# Mutations in a minibinder against a PTS EIIB type-3 domain-containing protein

The target was a PTS EIIB type-3 domain-containing protein from Bacillota.

Target sequence: MKILLVCYGGLSTSMLVNRMKTAVAESKNLRDKNIVIEAWGKEEYYEKLDDTRIIMLGPQVSMLQEEVKKVALDHGYDVPVVVIDKDHYGAMEAVPVLLAAFDAMKANKEQKGG

Starting binder sequence: MSEEERRKRNELIYKLADEILDRYGKELVAKLKIIISRKTGKDVNGFSEEEETDLFAYLLRKIYRKVKPLLN

This is the structural model for those sequences.
């Protein structure tokens, strides 16, 4: 399963992604669950949708939320598209970002039953 | 609290939640599979790797949320 981040590029995004990967790799319960974390820019993400379960937007691209949802749907991916909390992104806090992803994936499944 | 202190505290809570889940998680996941099977008619042996990952992620998040206020 893939957690796909859509962000501006740069070292801050790379550090957040690496910390998220580390959190998964150090988890005794998640490290063997084939969780893939990738970050791509707004000009690239639509080519990286394979196995995507959630799309998370950096706060600087939050205005793209409706567009990204539509693009993902057009490619066959009916998945949540959420904006990363500005404070968590700015502080590069992997844990709350990772847990927000899990929360959004659970909420999306419950709503599809309606 | 500084951003680094908050980050380190959240990482500690995550590691503690993960350790709790490691000790009890296979049993808890097995029980959740039985409950879901009874409610939906799904075969208890028919959970995919992705569905199993969802159960572990669900439990880890729940434990994290219960532990966090205890470590304030």
């Amino acid at each position: 399963m893939k957690i796909l981040l859509v962000c501006y590029g740069g070292l801050s995004t790379s550090m957040l992604v690496n910390r998220m990967k580390t959190a998964v790799a150090e988890s005794k319960n998640l490290r063997d669950k084939n969780i893939v974390i990738e970050a791509w820019g707004k000009e690239e993400y639509y080519e990286k949708l394979d196995d995507t379960r959630i799309i998370m937007l950096g706060p600087q691209v939050s205005m793209l939320q409706e567009e990204v949802k539509k693009v993902a749907l057009d490619h066959g991916y009916d998945v949540p598209v959420v904006v990363i909390d500005k404070d968590h992104y700015g502080a590069m806090e992997a844990v709350p970002v990772l847990l927000a992803a899990f929360d959004a994936m659970k909420a999306n499944k419950e709503q599809k039953g309606g | 609290m500084s951003e680094e202190e908050r980050r380190k505290r959240n990482e500690l809570i995550y590691k503690l939640a993960d350790e709790i889940l490691d000790r009890y998680g296979k049993e808890l996941v097995a029980k959740l599979k039985i409950i879901i099977s009874r409610k939906t008619g799904k075969d208890v042996n028919g959970f995919s790797e992705e569905e199993e990952t969802d159960l572990f992620a669900y439990l880890l998040r729940k434990i994290y949320r219960k532990v966090k206020p205890l470590l304030n």

All structures and outcomes described here were computed predictions, unverified by measurement.

## Step 1: Glu50Lys

Predicted affinity following Glu50Lys turned out far lower than that of the starting design, which remained the incumbent. Glu50, on binder helix 2, had rested against target Arg53 and formed a salt bridge with it. The variant could not be placed reliably on the target, probably because lysine turned that attraction into repulsion between positive charges.

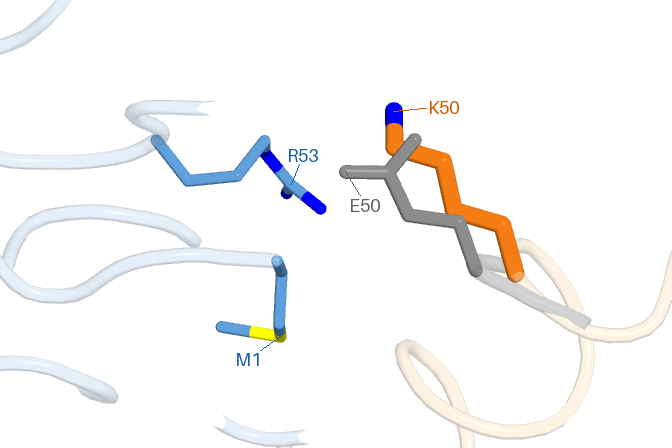
Glu50Lys is laid onto the incumbent's pose near target Met1 and Arg53, with the old side chain gray, the new one orange and target residues blue. The close-ups each come from a single predicted structure, whose polar contacts are dashed; a bond that most other predictions lack is treated as absent in the text.

## Step 2: Asn10Asp and Phe56Trp

With the binder carrying Asn10Asp and Phe56Trp, affinity was predicted to hold roughly steady, and the incumbent stayed. On binder helix 1, Asn10 had hydrogen-bonded to target Glu93, whereas aspartate set a negative charge beside that acid. On helix 2, Trp56 lay against target Asn29 and Lys33, as phenylalanine had. This step alone could not distinguish neutral mutations from opposing effects.

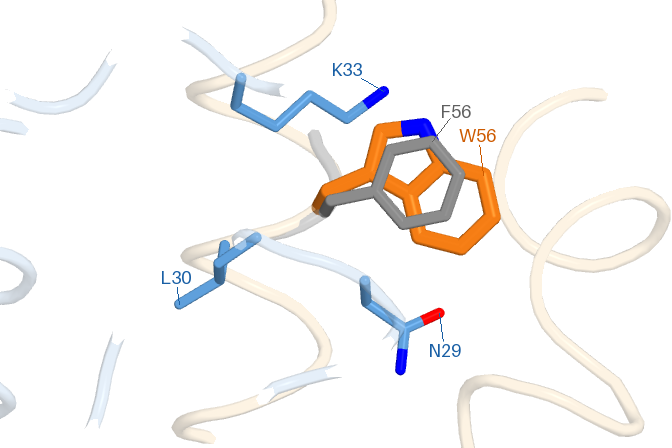
Phe56Trp is shown with target Asn29, Leu30 and Lys33.

## Step 3: Arg7Glu

In the Arg7Glu variant, modelled binding was weaker than in the incumbent, and the mutation was dropped. Arg7, on binder helix 1, had touched target Arg19 and Glu93, with a backbone hydrogen bond to the latter. Glutamate might have relieved the repulsion from Arg19, but it also brought an acid toward Glu93. No dependable pose emerged to show how those effects balanced.

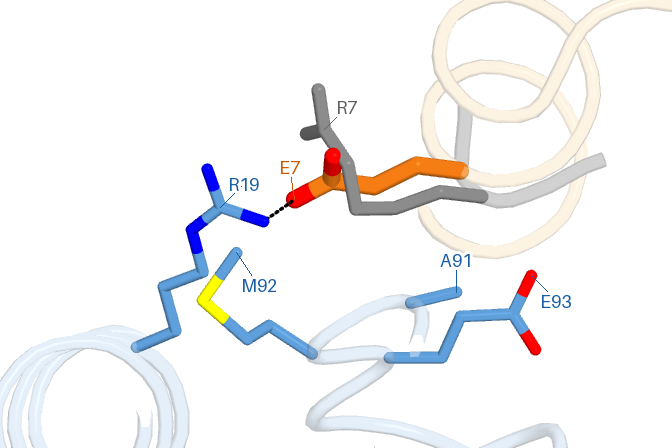
Arg7Glu is shown with target Arg19, Ala91, Met92 and Glu93.

## Step 4: Thr53Asn

For Thr53Asn, the computed binding call was greatly weakened relative to the incumbent, which was retained. Thr53, on binder helix 2, had nestled against target Met1, Lys33 and Ile35. Asparagine's polar amide was plausibly a poor substitute for threonine's methyl-bearing branch on this largely nonpolar patch, although the variant's placement was uncertain.

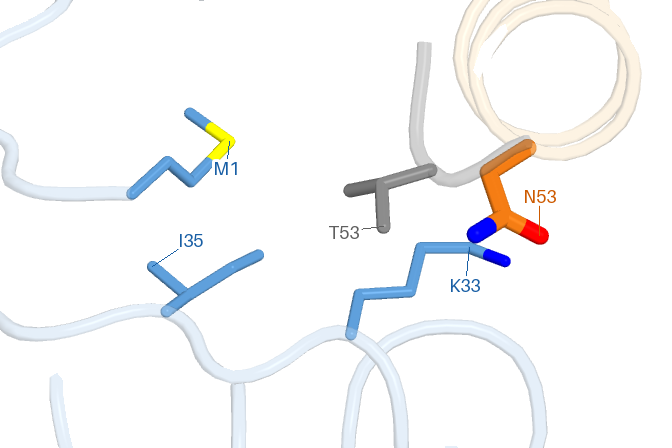
Thr53Asn appears beside target Met1, Lys33 and Ile35.

## Step 5: Thr53Glu and Phe56Tyr

When the binder took on Thr53Glu and Phe56Tyr, the predicted result was a large loss of binding, and neither mutation was kept. Glutamate introduced a charge where threonine had met target Met1, Lys33 and Ile35. Tyrosine added a hydroxyl to the ring that had contacted target Asn29 and Lys33. The complex was poorly defined, and the pair alone did not reveal which change mattered.

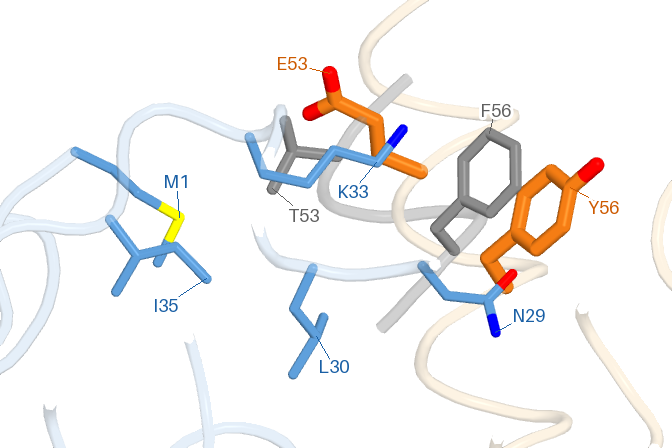
Thr53Glu and Phe56Tyr are shown with target Met1, Asn29, Leu30, Lys33 and Ile35.

## Step 6: Thr53Glu

Summed up briefly, the prediction for Thr53Glu alone was far worse, so the incumbent stood. Again no trustworthy pose was found, and glutamate was thus enough to cause a large drop without Tyr56. Despite the positive charge of nearby target Lys33, both replacements for binder Thr53 had fared badly, suggesting that compact packing against target Met1 and Ile35 mattered more than added polarity.

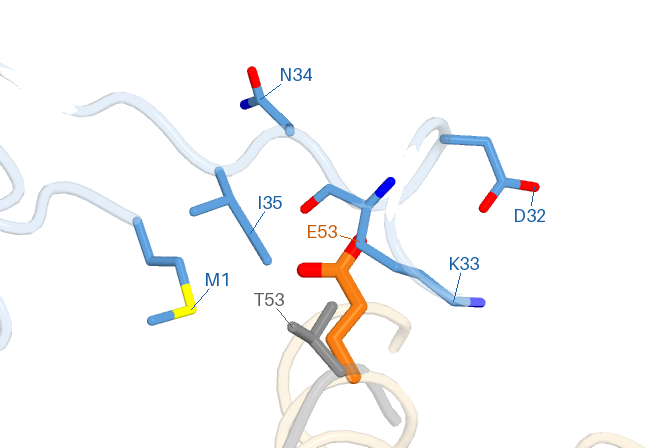
Thr53Glu is laid onto the incumbent's pose near target Met1, Lys33 and Ile35.

## Step 7: Ala57Arg

Computed affinity following Ala57Arg came out far lower, and the mutation was discarded. Ala57, on binder helix 2, had set its methyl group against target Phe102. The variant had no well-defined binding arrangement. A long, charged side chain was probably hard to accommodate at this hydrophobic contact, where it would have had to shed water.

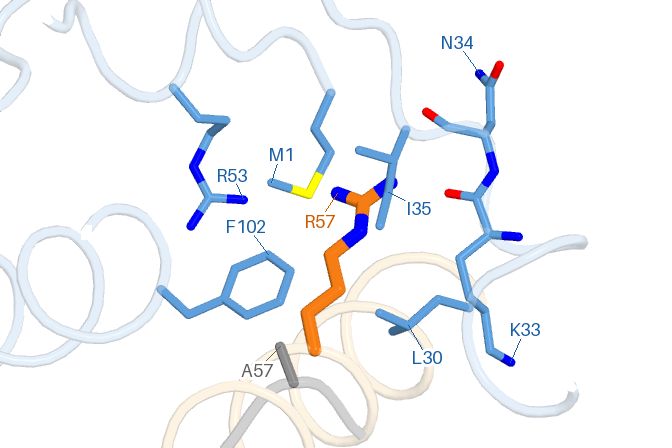
Ala57Arg is overlaid on the incumbent's pose among target residues including Met1, Ile35, Arg53 and Phe102.

## Step 8: Tyr14Ala

With Tyr14Ala in the binder, affinity was expected to fall steeply, and the incumbent was unchanged. Tyr14, on binder helix 1, had covered target Ala23 and Val95 and hydrogen-bonded to the backbone of Ala23. Alanine removed ring and hydroxyl together, leaving a binder that could not be positioned with confidence. Either loss could have contributed.

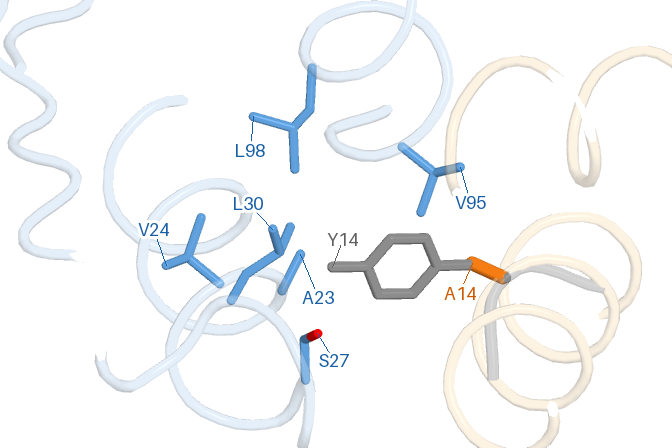
Tyr14Ala is laid onto the incumbent's pose near target Ala23, Val24, Val95 and Leu98.

## Step 9: Leu21Phe

In the Leu21Phe variant, the predicted association with the target was far weaker than in the incumbent, so leucine stayed. Leu21, on binder helix 1, had leaned on Asn29 in a target loop. Phenylalanine preserved the hydrophobic character, which suggested that its broad, rigid ring was a poor fit, but there was no reliable pose to confirm crowding.

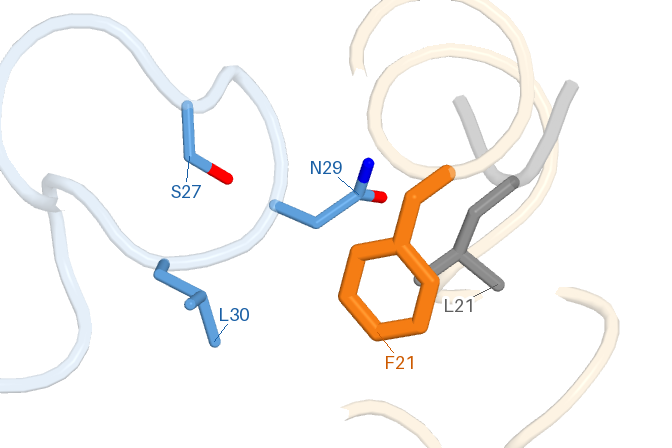
Leu21Phe is overlaid on the incumbent's pose beside target Ser27, Asn29 and Leu30.

## Step 10: Leu60Gly

The modelled call on Leu60Gly was sharply weakened binding, and the incumbent remained. Leu60, on binder helix 2, had made a hydrophobic contact with target Leu30. The variant's position on the target was unresolved. Glycine both removes the side chain and tends to destabilize helices, so lost packing and a looser helix were each possible causes.

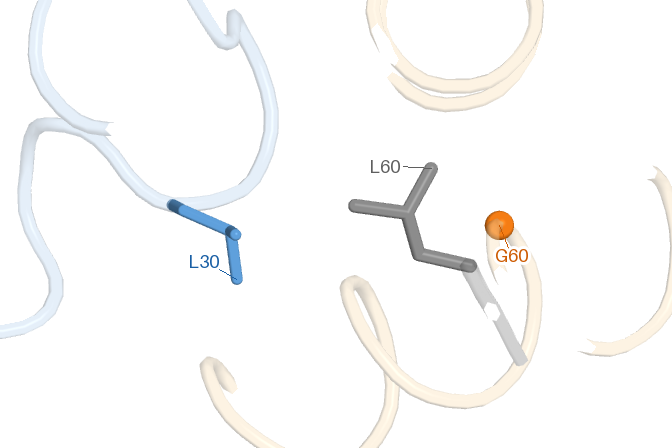
Leu60Gly is laid onto the incumbent's pose next to target Leu30.

## Step 11: Tyr64Leu

Giving the binder Tyr64Leu resulted in a large predicted loss of binding, and the mutation was set aside. Tyr64, on binder helix 2, had spanned Val95 and Leu99 on a target helix. Leucine was hydrophobic too, but perhaps lacked the reach and flat face to cover that surface. Its own contacts could not be established.

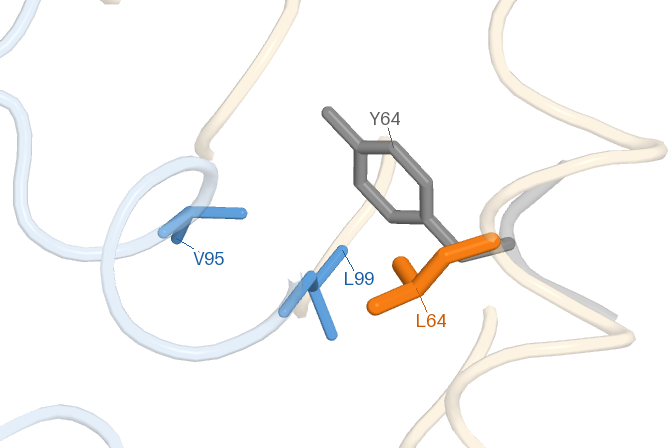
Tyr64Leu is overlaid on the incumbent's pose with target Val95 and Leu99.

## Step 12: Glu3Phe and Arg7Tyr

In a word, the prediction for Glu3Phe with Arg7Tyr was worse, and neither was carried forward. Near the start of binder helix 1, Glu3 had touched target Ala91, while Arg7 had lain against target Arg19 and Glu93. Aromatic rings may have suited this charged neighbourhood poorly, but the pose was uncertain and the mutations' effects could not be separated.

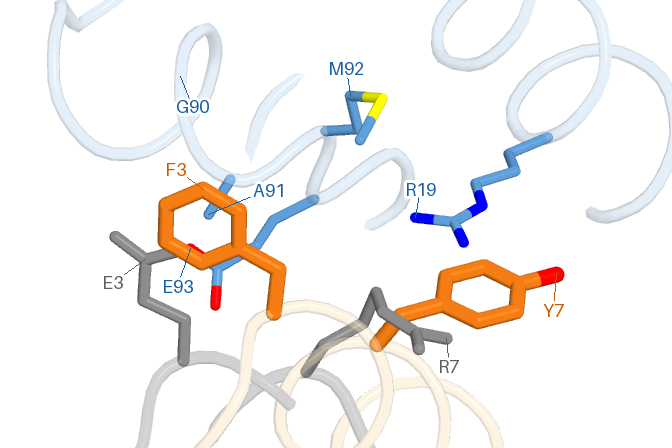
Glu3Phe and Arg7Tyr appear with target Arg19 and Gly90 through Glu93.

## Step 13: Phe56Trp

Predicted affinity following Phe56Trp turned out higher, and this variant became the incumbent. Binder Trp56 kept phenylalanine's partners, target Asn29 and Lys33, and its larger ring may have covered them more fully. Elsewhere, binder Arg61 lost contact with target Phe102, and binder Arg65 lost its salt bridge to target Asp103, so the contacts alone did not explain the gain.

The same tryptophan had brought no net benefit in step 2. That implied a cost from Asn10Asp, consistent with trading a hydrogen bond to target Glu93 for charge repulsion.

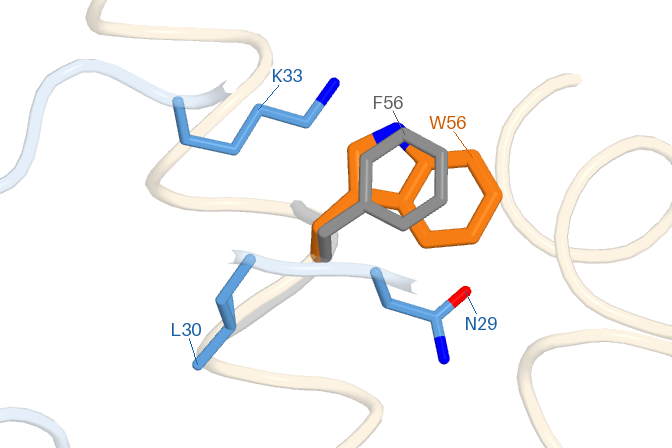
Phe56Trp appears beside target Asn29, Leu30 and Lys33.

## Step 14: Asp18Thr and Glu50Thr

With the binder carrying Asp18Thr and Glu50Thr, affinity was predicted to fall, and the Trp56 incumbent stayed. Asp18, on binder helix 1, had hydrogen-bonded to target Ser27, Asn29 and the backbone of Lys28, whereas Thr18 merely rested against target Glu26 and Ser27. Binder Thr50 touched target Arg53 but could not replace the salt bridge.

Binder Leu21 also lost target Asn29. New contacts from binder Tyr14 to target Glu26 and from binder Asp22 to target Ser27, including a hydrogen bond, apparently did not compensate. Either mutation could have driven the decline.

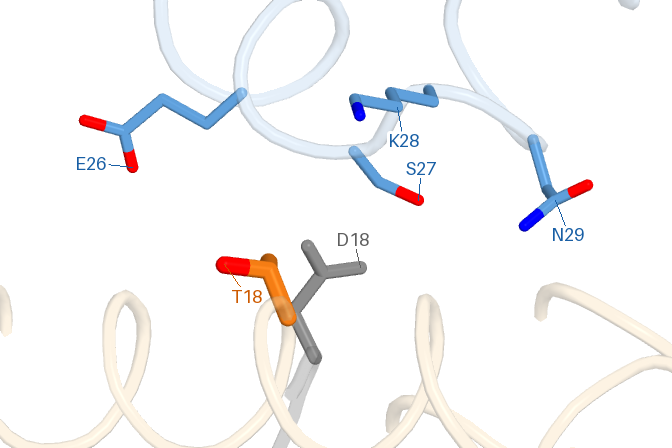
Asp18Thr is shown with target Glu26, Ser27, Lys28 and Asn29.

## Step 15: Ala57Ile

In the Ala57Ile variant, modelled binding was stronger than in the incumbent, and Ile57 was carried forward alongside Trp56. Isoleucine retained the contact with target Phe102 and also reached target Met1. Binder Asp18 gained a hydrogen bond to the backbone of target Asn29, and binder Arg65 regained its salt bridge to target Asp103. Set against the arginine of step 7, this suggested room for more than a methyl group, provided the addition was compact and nonpolar.

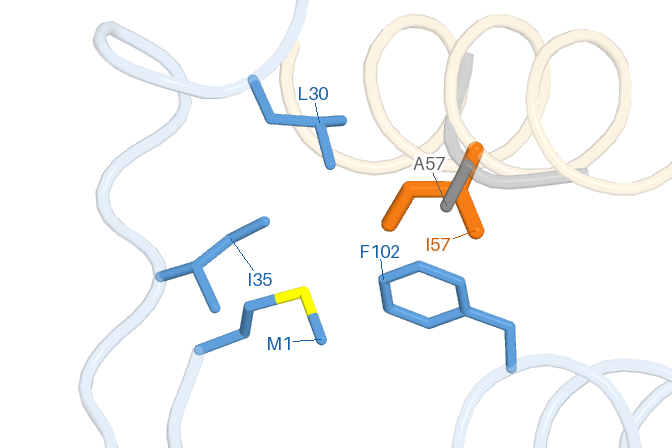
Ala57Ile appears among target Met1, Leu30, Ile35 and Phe102.

## Step 16: Tyr14Phe and Glu19Ile

For Tyr14Phe with Glu19Ile, the computed binding call was improved, and both mutations joined the incumbent. Binder Phe14 stayed against target Val95 but gave up tyrosine's packing and hydrogen bond with target Ala23. Also on helix 1, binder Glu19 had formed a salt bridge with target Lys28, while Ile19 found no consistent partner on the target.

These lost contacts did not explain the improvement, and neither mutation was tested alone. Comparison with Tyr14Ala did suggest that the ring mattered more than the hydroxyl.

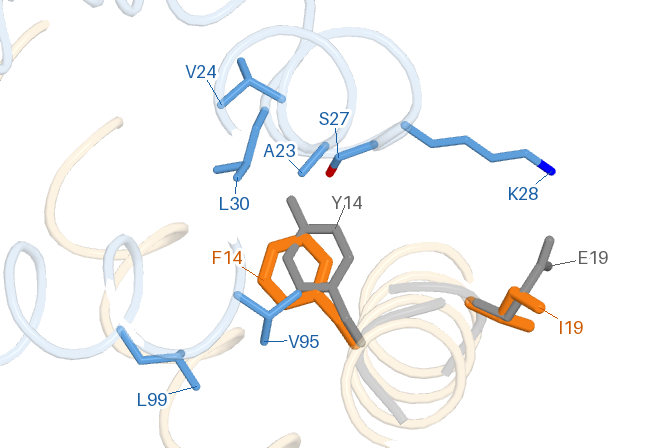
Tyr14Phe and Glu19Ile are shown with target residues including Ala23, Lys28 and Val95.

## Step 17: Arg7Gln

When the binder took on Arg7Gln, the expected result was a loss of binding, so arginine was retained. Gln7 still touched target Glu93 and added a hydrogen bond to the backbone of target Ala91, but no longer met target Arg19. Every variant replacing binder Arg7 had fared worse, suggesting that its reach, or its positive charge near Glu93, outweighed any repulsion from Arg19.

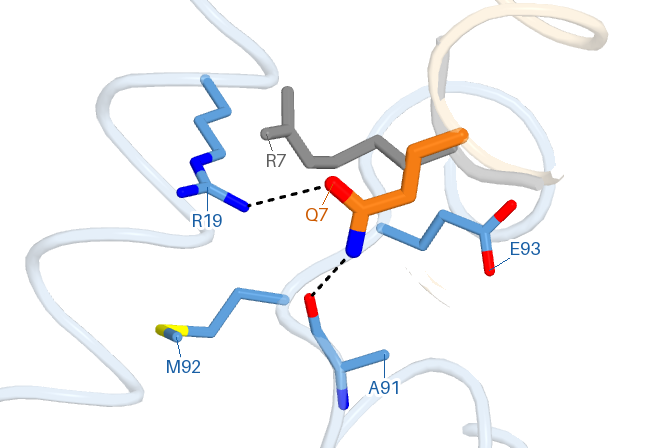
Arg7Gln appears with target Arg19, Ala91, Met92 and Glu93.

## Step 18: Leu60Ala

Put briefly, the prediction for Leu60Ala was far worse, and the incumbent held. Shortening the side chain that had met target Leu30 again left no credible pose. Because alanine favors helices, lost hydrophobic packing was a likelier common explanation for this result and Leu60Gly than helix flexibility.

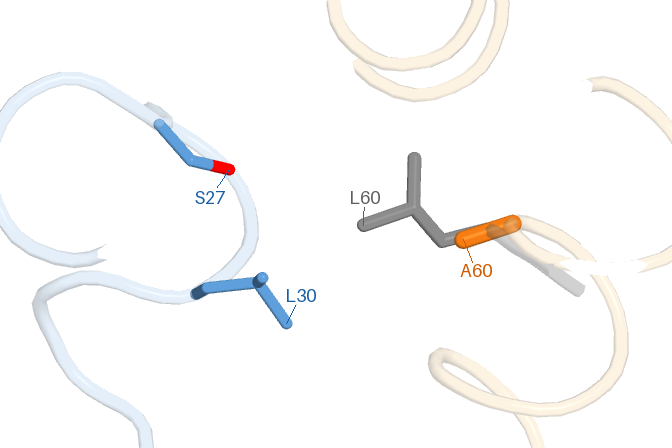
Leu60Ala is shown beside target Ser27 and Leu30.

## Step 19: Asp18Met

Modelled affinity following Asp18Met proved far lower, and the mutation was rejected. Methionine lay against target Val24, Glu26, Ser27 and Leu30, but aspartate's hydrogen bonds to the target's Ser27–Asn29 loop were gone.

The interface shifted elsewhere too. Binder Phe14 gained target Ala23 and Leu98, and binder Leu21 moved from target Asn29 to Leu30. Binder Leu60 lost Leu30, and binder Asn10 lost its hydrogen bond to target Glu93. The new packing apparently could not replace a polar anchor that may have kept the binder aligned.

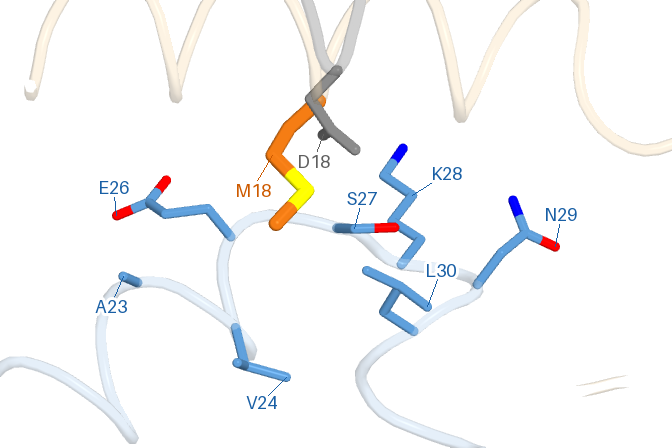
Asp18Met appears with target Ala23, Val24 and Glu26 through Leu30.

## The final design

The best design combined Tyr14Phe, Glu19Ile, Phe56Trp and Ala57Ile, and was predicted to bind far better than the start.

Final binder sequence: MSEEERRKRNELIFKLADIILDRYGKELVAKLKIIISRKTGKDVNGFSEEEETDLWIYLLRKIYRKVKPLLN

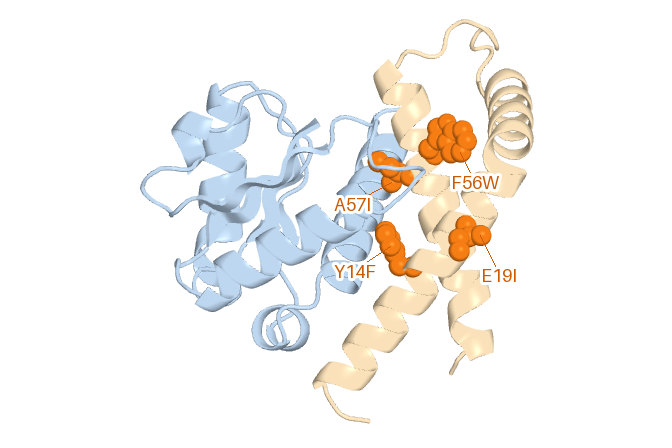
The final complex is shown with the target pale blue, the binder pale orange and side chains that differ from the start as orange spheres.

## What this target wants from a binder

The predictions favored closely fitted hydrophobic side chains along binder helix 2: Trp56 against target Asn29 and Lys33, Ile57 against target Met1 and Phe102, Leu60 against target Leu30, and Tyr64 across target Val95 and Leu99. They also favored compact threonine at binder position 53 and, on helix 1, leucine at 21 and an aromatic ring at 14. Phe14 and Ile19 were supported only as a pair.

Around that packing, the preferred polar residues were binder Asp18 for hydrogen bonding to the target's Ser27–Asn29 loop, binder Glu50 opposite target Arg53, and binder Arg7 and Asn10 beside target Glu93. Binder Arg6, Asp54, Arg61 and Arg65 also formed salt bridges in the final model, but were never varied.

The predictions disfavored trimming binder position 14 or 60 to a tiny side chain, exchanging the ring at 64 for leucine, and putting phenylalanine at 21, asparagine or glutamate at 53, or arginine at 57. They also argued against reversing the charge at 50, replacing Arg7, and trading the hydrogen bonds of Asp18 for nonpolar contact.